The target is a bacterial hypervirulence associated protein TUDOR domain-containing protein.

Target sequence: MADKEFTAGEEVSWKSHGNNVKGKVEKKITSDTEAAGRTVRASTDEPQYLVRSDKTGKDAVHKPGALRRRGK

Starting antibody Fv, numbered sequentially along each chain: VH: EVKLVESGGGLVKPGGSLKLSCAASGFTLSKYEMSWIRQTPEKRLEWVATIGSISGDAYYPDSVKGRFTISKDNARNTLYLQMSSLRSGDTALYYCTRNVGVYHAMDVWGQGTTVTVSS VL: DVLMTQTPLSLPVSLGDQASISCRSSQSLDDPEFGTDLEWYLQKPGQSPKLLIYKVSSRASGVPDRFSGSGSGTDFTLKISRVEAEDLGVYYCFQDSKLPYTFGSGTKLEIK

The two are predicted to dock like this:
């Protein structure tokens, strides 16, 4: 479930609109903040992650369960 | 009034260094993505660097990666571009820009500061 | 890298004419997650560039509705329905859909 923990710079992927998006973790979000054009609700117990698409350079925010660690 | 003012340009020899500054007024710099754009003597526009508002992560094209560093000082509301290993191809008018929302459009531009790299 | 090709390089007009400027990219700018980010900027003589259009067709604040943008994929157009003297200058397209972000070479709109 939410056992996944990621660090800044880590290569990840996620699904968006049926597509697999590749990117990197930029920051763990542990409190309510504004990110990726929206209000993000988060806490230390329920963190989210700011990620950046490798192709577009644009930010997204995802819960840990939505991210998959990418191998080499 | 929202305003960006660049400074620090000048004449420098190849291999030299310069640090450009961009003073922001009328808005809080830390809340926006910021970029540097340059305009060559041939009037071509080139993207040089972007720094994220939240992460502070910086992005560069290969032409300047490793030689240029974008940074900001939130207490002084100022954006910087540290340039090193300068080449004649870096000669340009350097603009700082404020990016709007999630789509990175540059809605505020400074007047620019000129960097000339010449032997 | 995405190459942005603008045509024409120079566009002489009479005031009141309709003007049309093309911008073509070497790769599709459409992205299923983030959409299509193609912008138009106008640089008047002696001035900094100013944002006219973002996200292909959205006008920036204060831009008159005689300016319109359209397109998708690799083919984009800026139209000016009735050119006024204040519209003269160099128009640049810019893509921020794919790193590294790139500009077109510019189109000079001038009085014939």

All structures and binding outcomes here are computational predictions, and none has been tested experimentally.

## Mutant 1: light S97V

Light S97, in CDR-L3, only grazes target K55, T56 and K58. With valine, predicted binding is sharply reduced, and the starting design remains the running best. The complex cannot be modelled with confidence, so no contacts explain the drop. A branched side chain may fit this loop poorly.

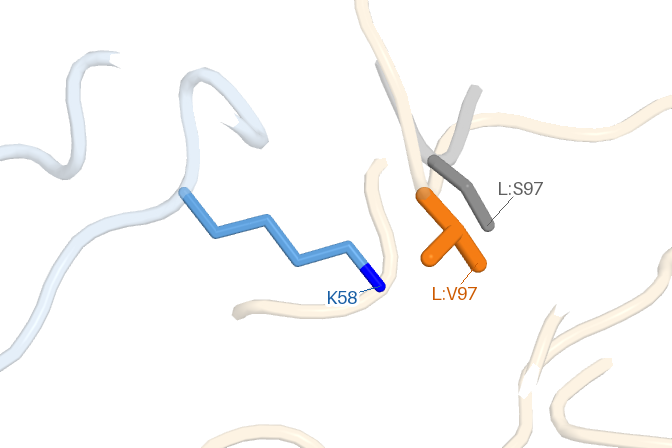
Light S97V near target K58, with the old side chain gray, the new one orange and target residues blue. Each close-up shows one of several predicted models, with close polar atoms joined by dashes; only those that persist from model to model count as bonds in the text.

## Mutant 2: heavy V102Y

Heavy V102, in CDR-H3, rests against target A36. Predicted binding is essentially unchanged, and valine stays. The tyrosine meets target G37 instead, apparently trading one modest contact for another.

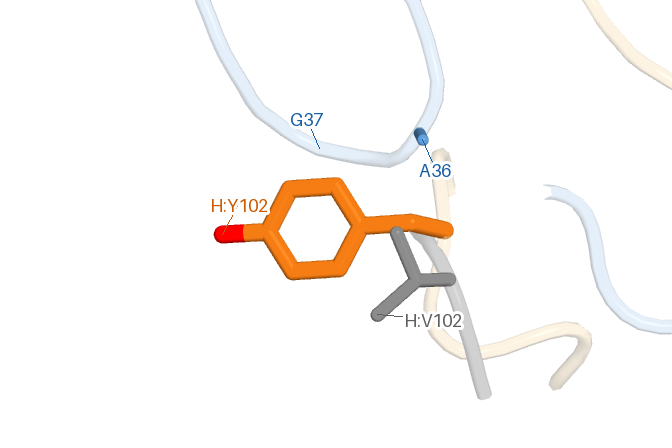
Heavy V102Y with target A36 and G37.

## Mutant 3: heavy D57Y

Heavy D57, in CDR-H2, holds its negative charge close to target E26. The mutant ranks better and becomes the running best. Tyrosine lies against E26, probably replacing repulsion with useful packing. Light E33 also picks up a contact with target V21.

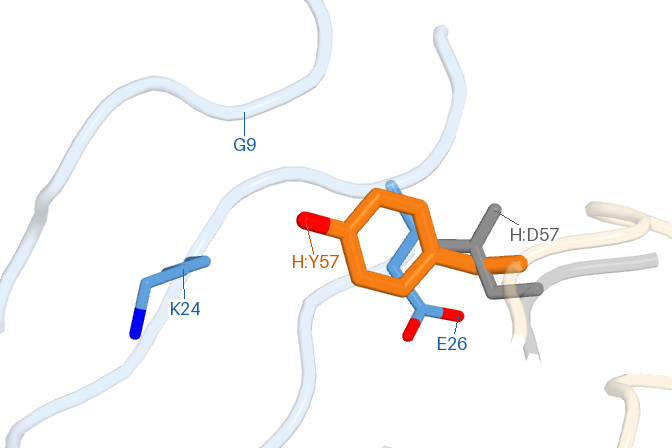
Heavy D57Y with target G9, K24 and E26.

## Mutant 4: light D31N

In the running best, light D31 of CDR-L1 forms a salt bridge with target K55 and touches T56. Computed binding goes down, so aspartate is kept. Asparagine loses the bridge and only brushes T56, while light F34 loses target S53. Since the side chains are similar in size, the charge is probably what matters.

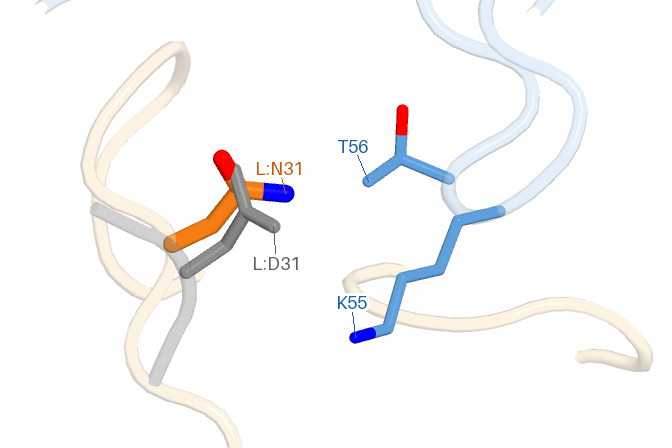
Light D31N beside target K55 and T56.

## Mutant 5: heavy Y59F

Heavy Y59, in CDR-H2, lies against target R52 and hydrogen bonds to both R52 and the G57 backbone. Predicted affinity is higher with phenylalanine, which is carried forward. The ring keeps its R52 contact, light Y101 settles against target T56, and light E33 loses V21. The lost hydrogen bonds may not have repaid the cost of taking a hydroxyl out of water.

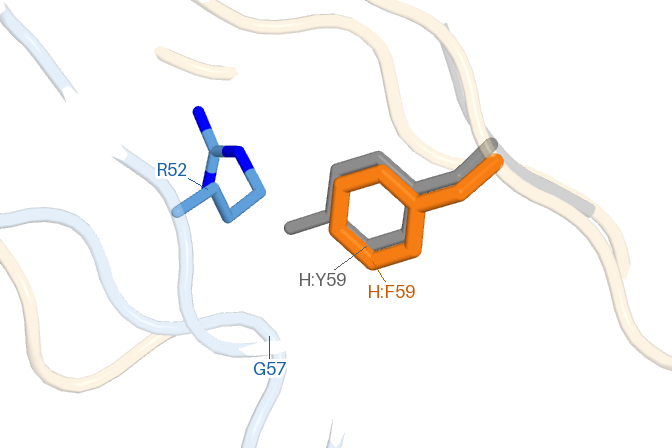
Heavy Y59F with target R52 and G57.

## Mutant 6: heavy G52Y

Heavy G52, also in CDR-H2, makes only glancing contact with target R52. This mutant ranks far worse and is dropped. The tyrosine does reach target E26 and R52 and hydrogen bonds to the G57 backbone, but light Y101 loses its packing against T56. The contacts hardly explain so large a drop; the ring may crowd a spot suited to glycine.

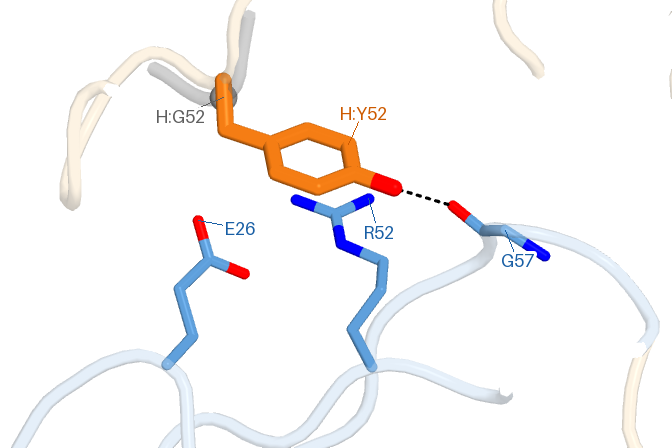
Heavy G52Y among target E26, R52 and G57.

## Mutant 7: heavy G101R + light K98R

Heavy G101, in CDR-H3, has no stable contact with the target, and light K98, in CDR-L3, skims target K55 and T56. Together the mutations improve predicted binding, and both join the running best. Heavy R101 touches target A36, forms a salt bridge with D59 and hydrogen bonds to its backbone. Light R98 leans on target K55 despite their like charges. The salt bridge is a plausible source of the gain, but this pair cannot separate the two effects.

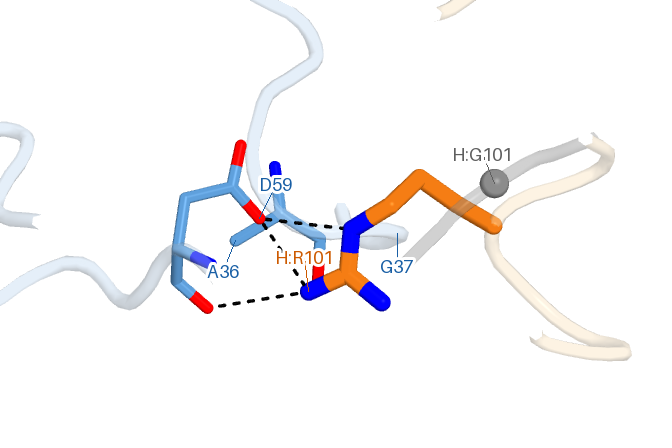
Heavy G101R with target A36, G37 and D59.

## Mutant 8: heavy H104Y

Heavy H104, in CDR-H3, now has only a faint contact with target K58. The mutant ranks about level with the running best and is not adopted. Tyrosine sits more firmly against K58, but that seems to add little.

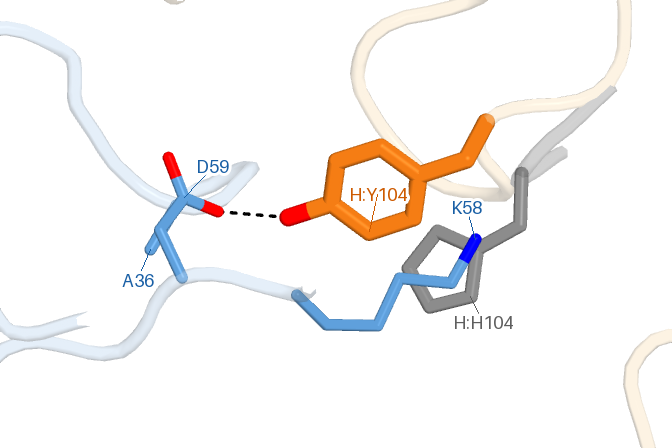
Heavy H104Y with target A36, K58 and D59.

## Mutant 9: heavy E33D + heavy G52I

Heavy E33, in CDR-H1, forms a salt bridge with target R52 while sitting near the like-charged D59. Heavy G52 grazes R52. The pair underperforms in silico and is discarded.

The shorter aspartate makes no lasting target contact, and isoleucine only brushes target E26 and D59. Heavy I54 loses target K27 and L50, and heavy S55 loses its hydrogen bond to E26. New hydrogen bonds, from heavy Y57 to target R52 and heavy H104 to the target G57 backbone, apparently do not compensate. Either mutation could be responsible.

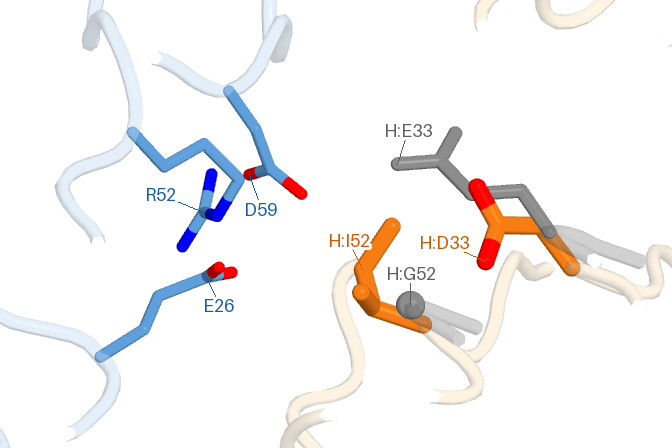
Heavy E33D + heavy G52I with target E26, R52 and D59.

## Mutant 10: light L99F

Light L99, in CDR-L3, makes a backbone-to-backbone hydrogen bond with target K55 and nestles against T56 and G57. Predicted affinity is much lower with phenylalanine, so leucine stays. The backbone bond survives, but the packing goes. Heavy I54 also loses target K27, and heavy R101 loses A36 and its D59 salt bridge. A poor fit here seems to disturb both chains' contacts.

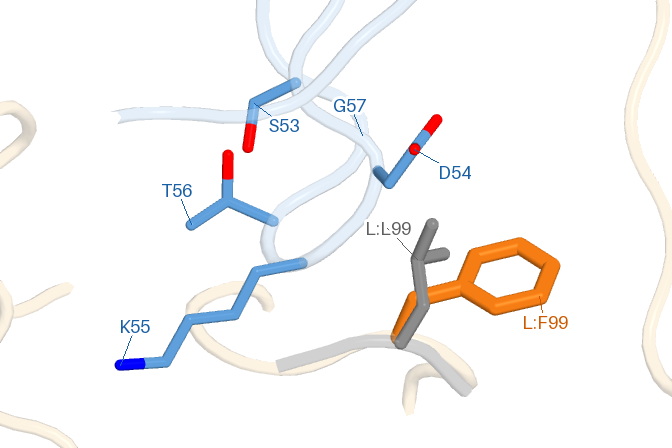
Light L99F against the target stretch from S53 to G57.

## Mutant 11: light S97W

Light S97 lightly touches target K55 and T56 in the running best. Computed binding goes down steeply, and the mutation is rejected. Tryptophan contacts K55 and heavy F59 gains target G57, but heavy R101 leaves A36 and swaps its D59 salt bridge for one with target E34. Taken with the valine result, this suggests light 97 needs a small, polar side chain.

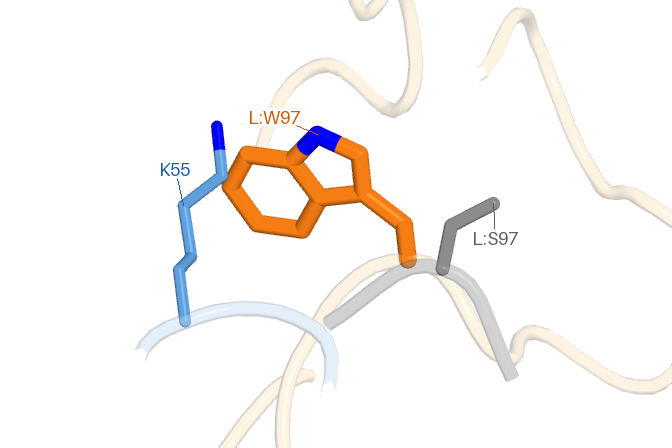
Light S97W beside target K55.

## Mutant 12: heavy H104Y + light P32V

Heavy H104 skims target K58, while light P32, in CDR-L1, touches target N19 and has a backbone hydrogen bond with H17. There is no real change in predicted binding, and neither mutation is kept. The tyrosine contacts K58 and hydrogen bonds to target D59. Valine retains the backbone bond and lies against H17 instead of N19, and heavy R101 loses target A36. Both positions appear fairly tolerant.

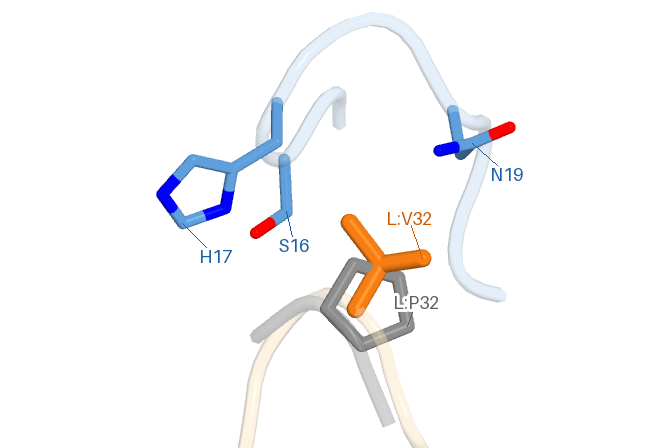
Light P32V with target S16, H17 and N19.

## Mutant 13: heavy F59Y

Heavy F59 rests against target R52, and this mutation puts the original tyrosine back. It ranks worse, so phenylalanine remains. The hydrogen bonds to R52 and the target G57 backbone return, but heavy R101 loses A36 and the D59 salt bridge. The predictions thus prefer the plain ring in both backgrounds, even though it makes fewer hydrogen bonds.

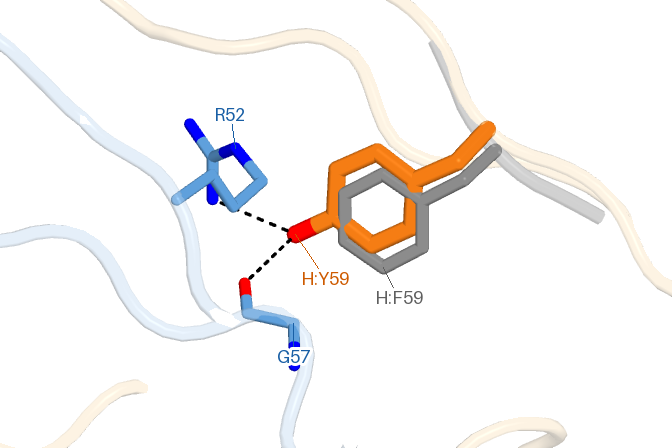
Heavy F59Y with target R52 and G57.

## Mutant 14: light R98I

Light R98 lies against target K55, bringing positive charges together. Predicted affinity holds about steady, and arginine stays. Isoleucine keeps the contact without the repulsion, so charge seems to matter little here. That hints that heavy G101R supplied the gain in mutant 7, although it was never tried alone.

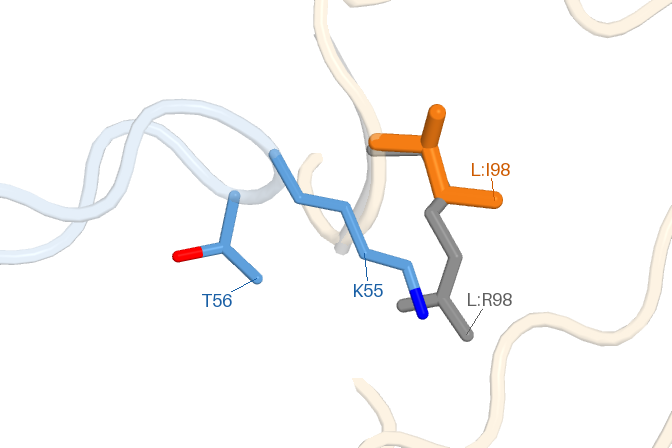
Light R98I with target K55 and T56.

## Mutant 15: light L99E

Light L99 again starts from its backbone bond with target K55 and its packing against T56 and G57. Glutamate badly underperforms in silico and is set aside. It keeps the backbone bond and G57 but loses T56. Heavy I54 loses target K27, heavy S55 its E26 hydrogen bond, and heavy R101 its A36 contact. Since phenylalanine also fared poorly, this spot probably needs leucine's shape as well as its hydrophobicity.

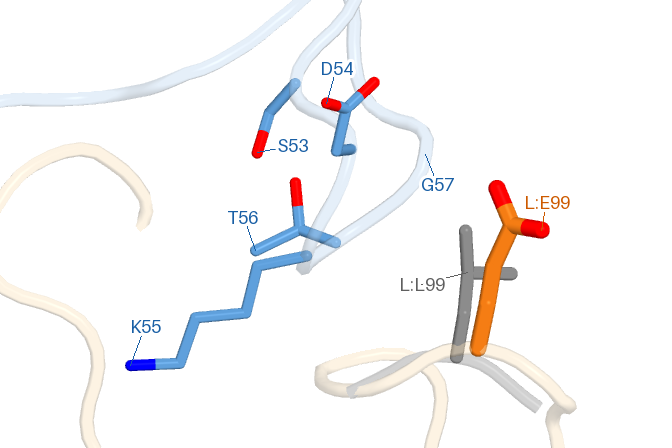
Light L99E against target S53 through G57.

## Mutant 16: light D96L

Light D96, in CDR-L3, holds target K58 through a salt bridge and a backbone hydrogen bond. Predicted binding is reduced, and aspartate is retained. Leucine keeps the hydrogen bond and touches K58, but nonpolar contact seems a poor substitute for the charge pair. Heavy R101 also loses target A36 and its D59 salt bridge.

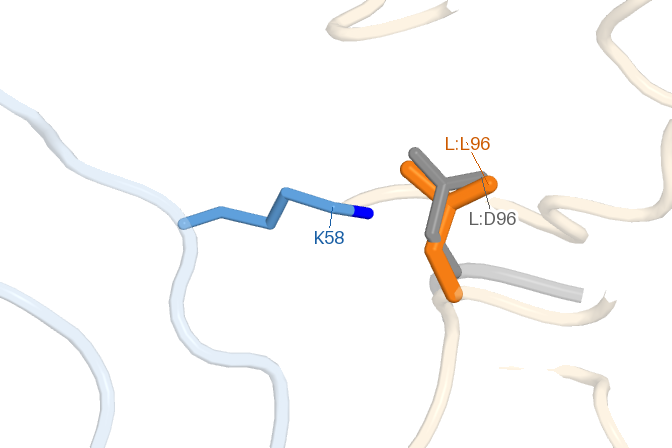
Light D96L beside target K58.

## Mutant 17: light F34R + light R98W

Light F34, in CDR-L1, spreads across target S53, T56 and K58, and light R98 rests on K55. The combination ranks worse and is not carried forward.

Light R34 keeps only K58 of those contacts and adds a hydrogen bond to the target D59 backbone, while light W98 meets T56. Heavy F59 gains target G57 and light L99 gains packing with K55. However, the light D31 bridge to K55 disappears, as do heavy R101's A36 contact and D59 bridge. Replacing the ring with a positive charge near target lysines could be costly, but the tryptophan may also contribute.

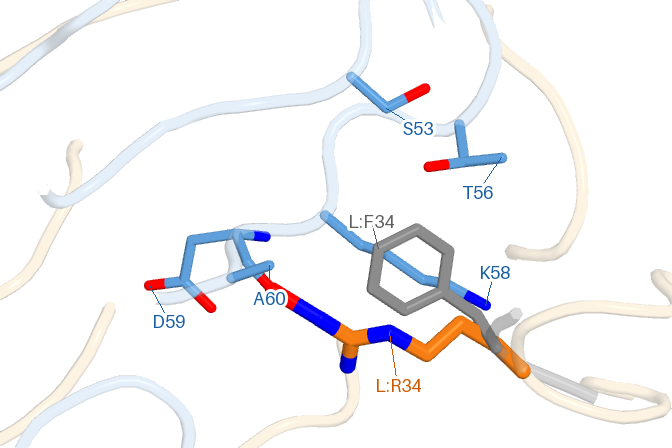
Light F34R with target S53, T56, K58, D59 and A60.

## Mutant 18: light E33F

Light E33, in CDR-L1, hydrogen bonds to target W14 and touches S16. Computed binding goes down, leaving glutamate in place. Phenylalanine contacts target S16, V21 and A60 but cannot make the hydrogen bond, and heavy R101 loses A36 and the D59 bridge. The extra packing probably does not cover those losses.

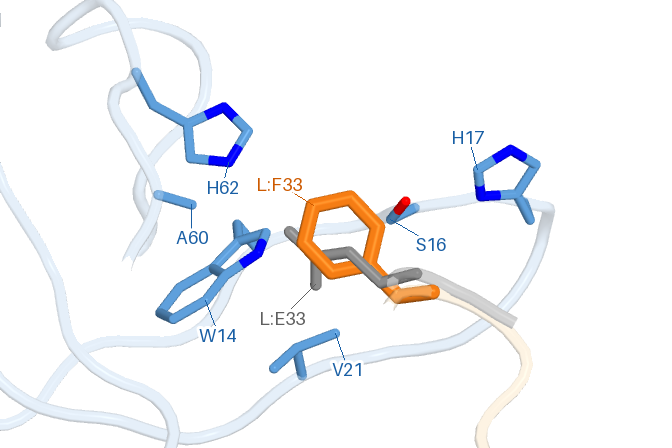
Light E33F among target W14, S16, H17, V21, A60 and H62.

## The final design and what the target wants

The overall best is mutant 7, which carries heavy D57Y + heavy Y59F + heavy G101R + light K98R. It ranks far better than the start, and its interface is predicted with confidence.

Final sequences: VH: EVKLVESGGGLVKPGGSLKLSCAASGFTLSKYEMSWIRQTPEKRLEWVATIGSISGYAFYPDSVKGRFTISKDNARNTLYLQMSSLRSGDTALYYCTRNVRVYHAMDVWGQGTTVTVSS VL: DVLMTQTPLSLPVSLGDQASISCRSSQSLDDPEFGTDLEWYLQKPGQSPKLLIYKVSSRASGVPDRFSGSGSGTDFTLKISRVEAEDLGVYYCFQDSRLPYTFGSGTKLEIK

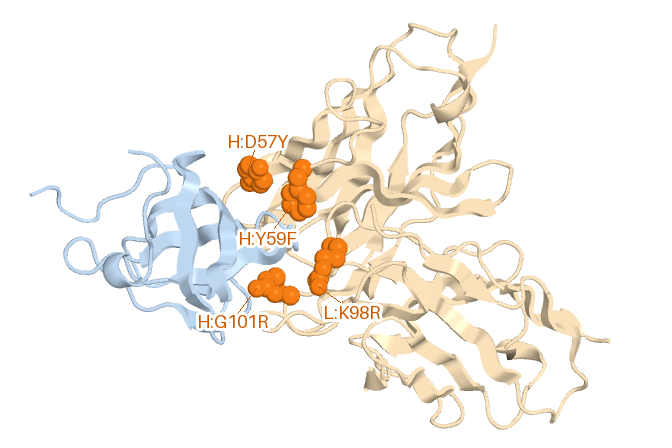
The final complex, with the target pale blue, the binder pale orange and side chains that differ from the start as orange spheres.

The light chain grips the target's K55 to K58 segment. The predictions favor acids facing those lysines, with light D31 at K55 and light D96 at K58, which light D37 also pairs with. They favor leucine at light 99 against target T56 and G57, serine at light 97, and glutamate at light 33 for target W14. Light F34 looks worth keeping, though it was changed only in a pair.

On the heavy chain, they favor tyrosine over aspartate at 57 beside target E26, and phenylalanine over tyrosine at 59 against R52. With less certainty, they favor arginine at 101 reaching target D59 and glutamate at 33 reaching R52. Heavy 102 and 104 and light 32 and 98 tolerate some substitutions without predicted gain.

The predictions argue against bulk at heavy 52 or light 97, an aromatic or acidic residue at light 99, and neutralizing the light chain acids. Added contacts at a mutated site are not enough, because many mutants that rank worse gain locally while losing contacts elsewhere, often the salt bridge between heavy R101 and target D59.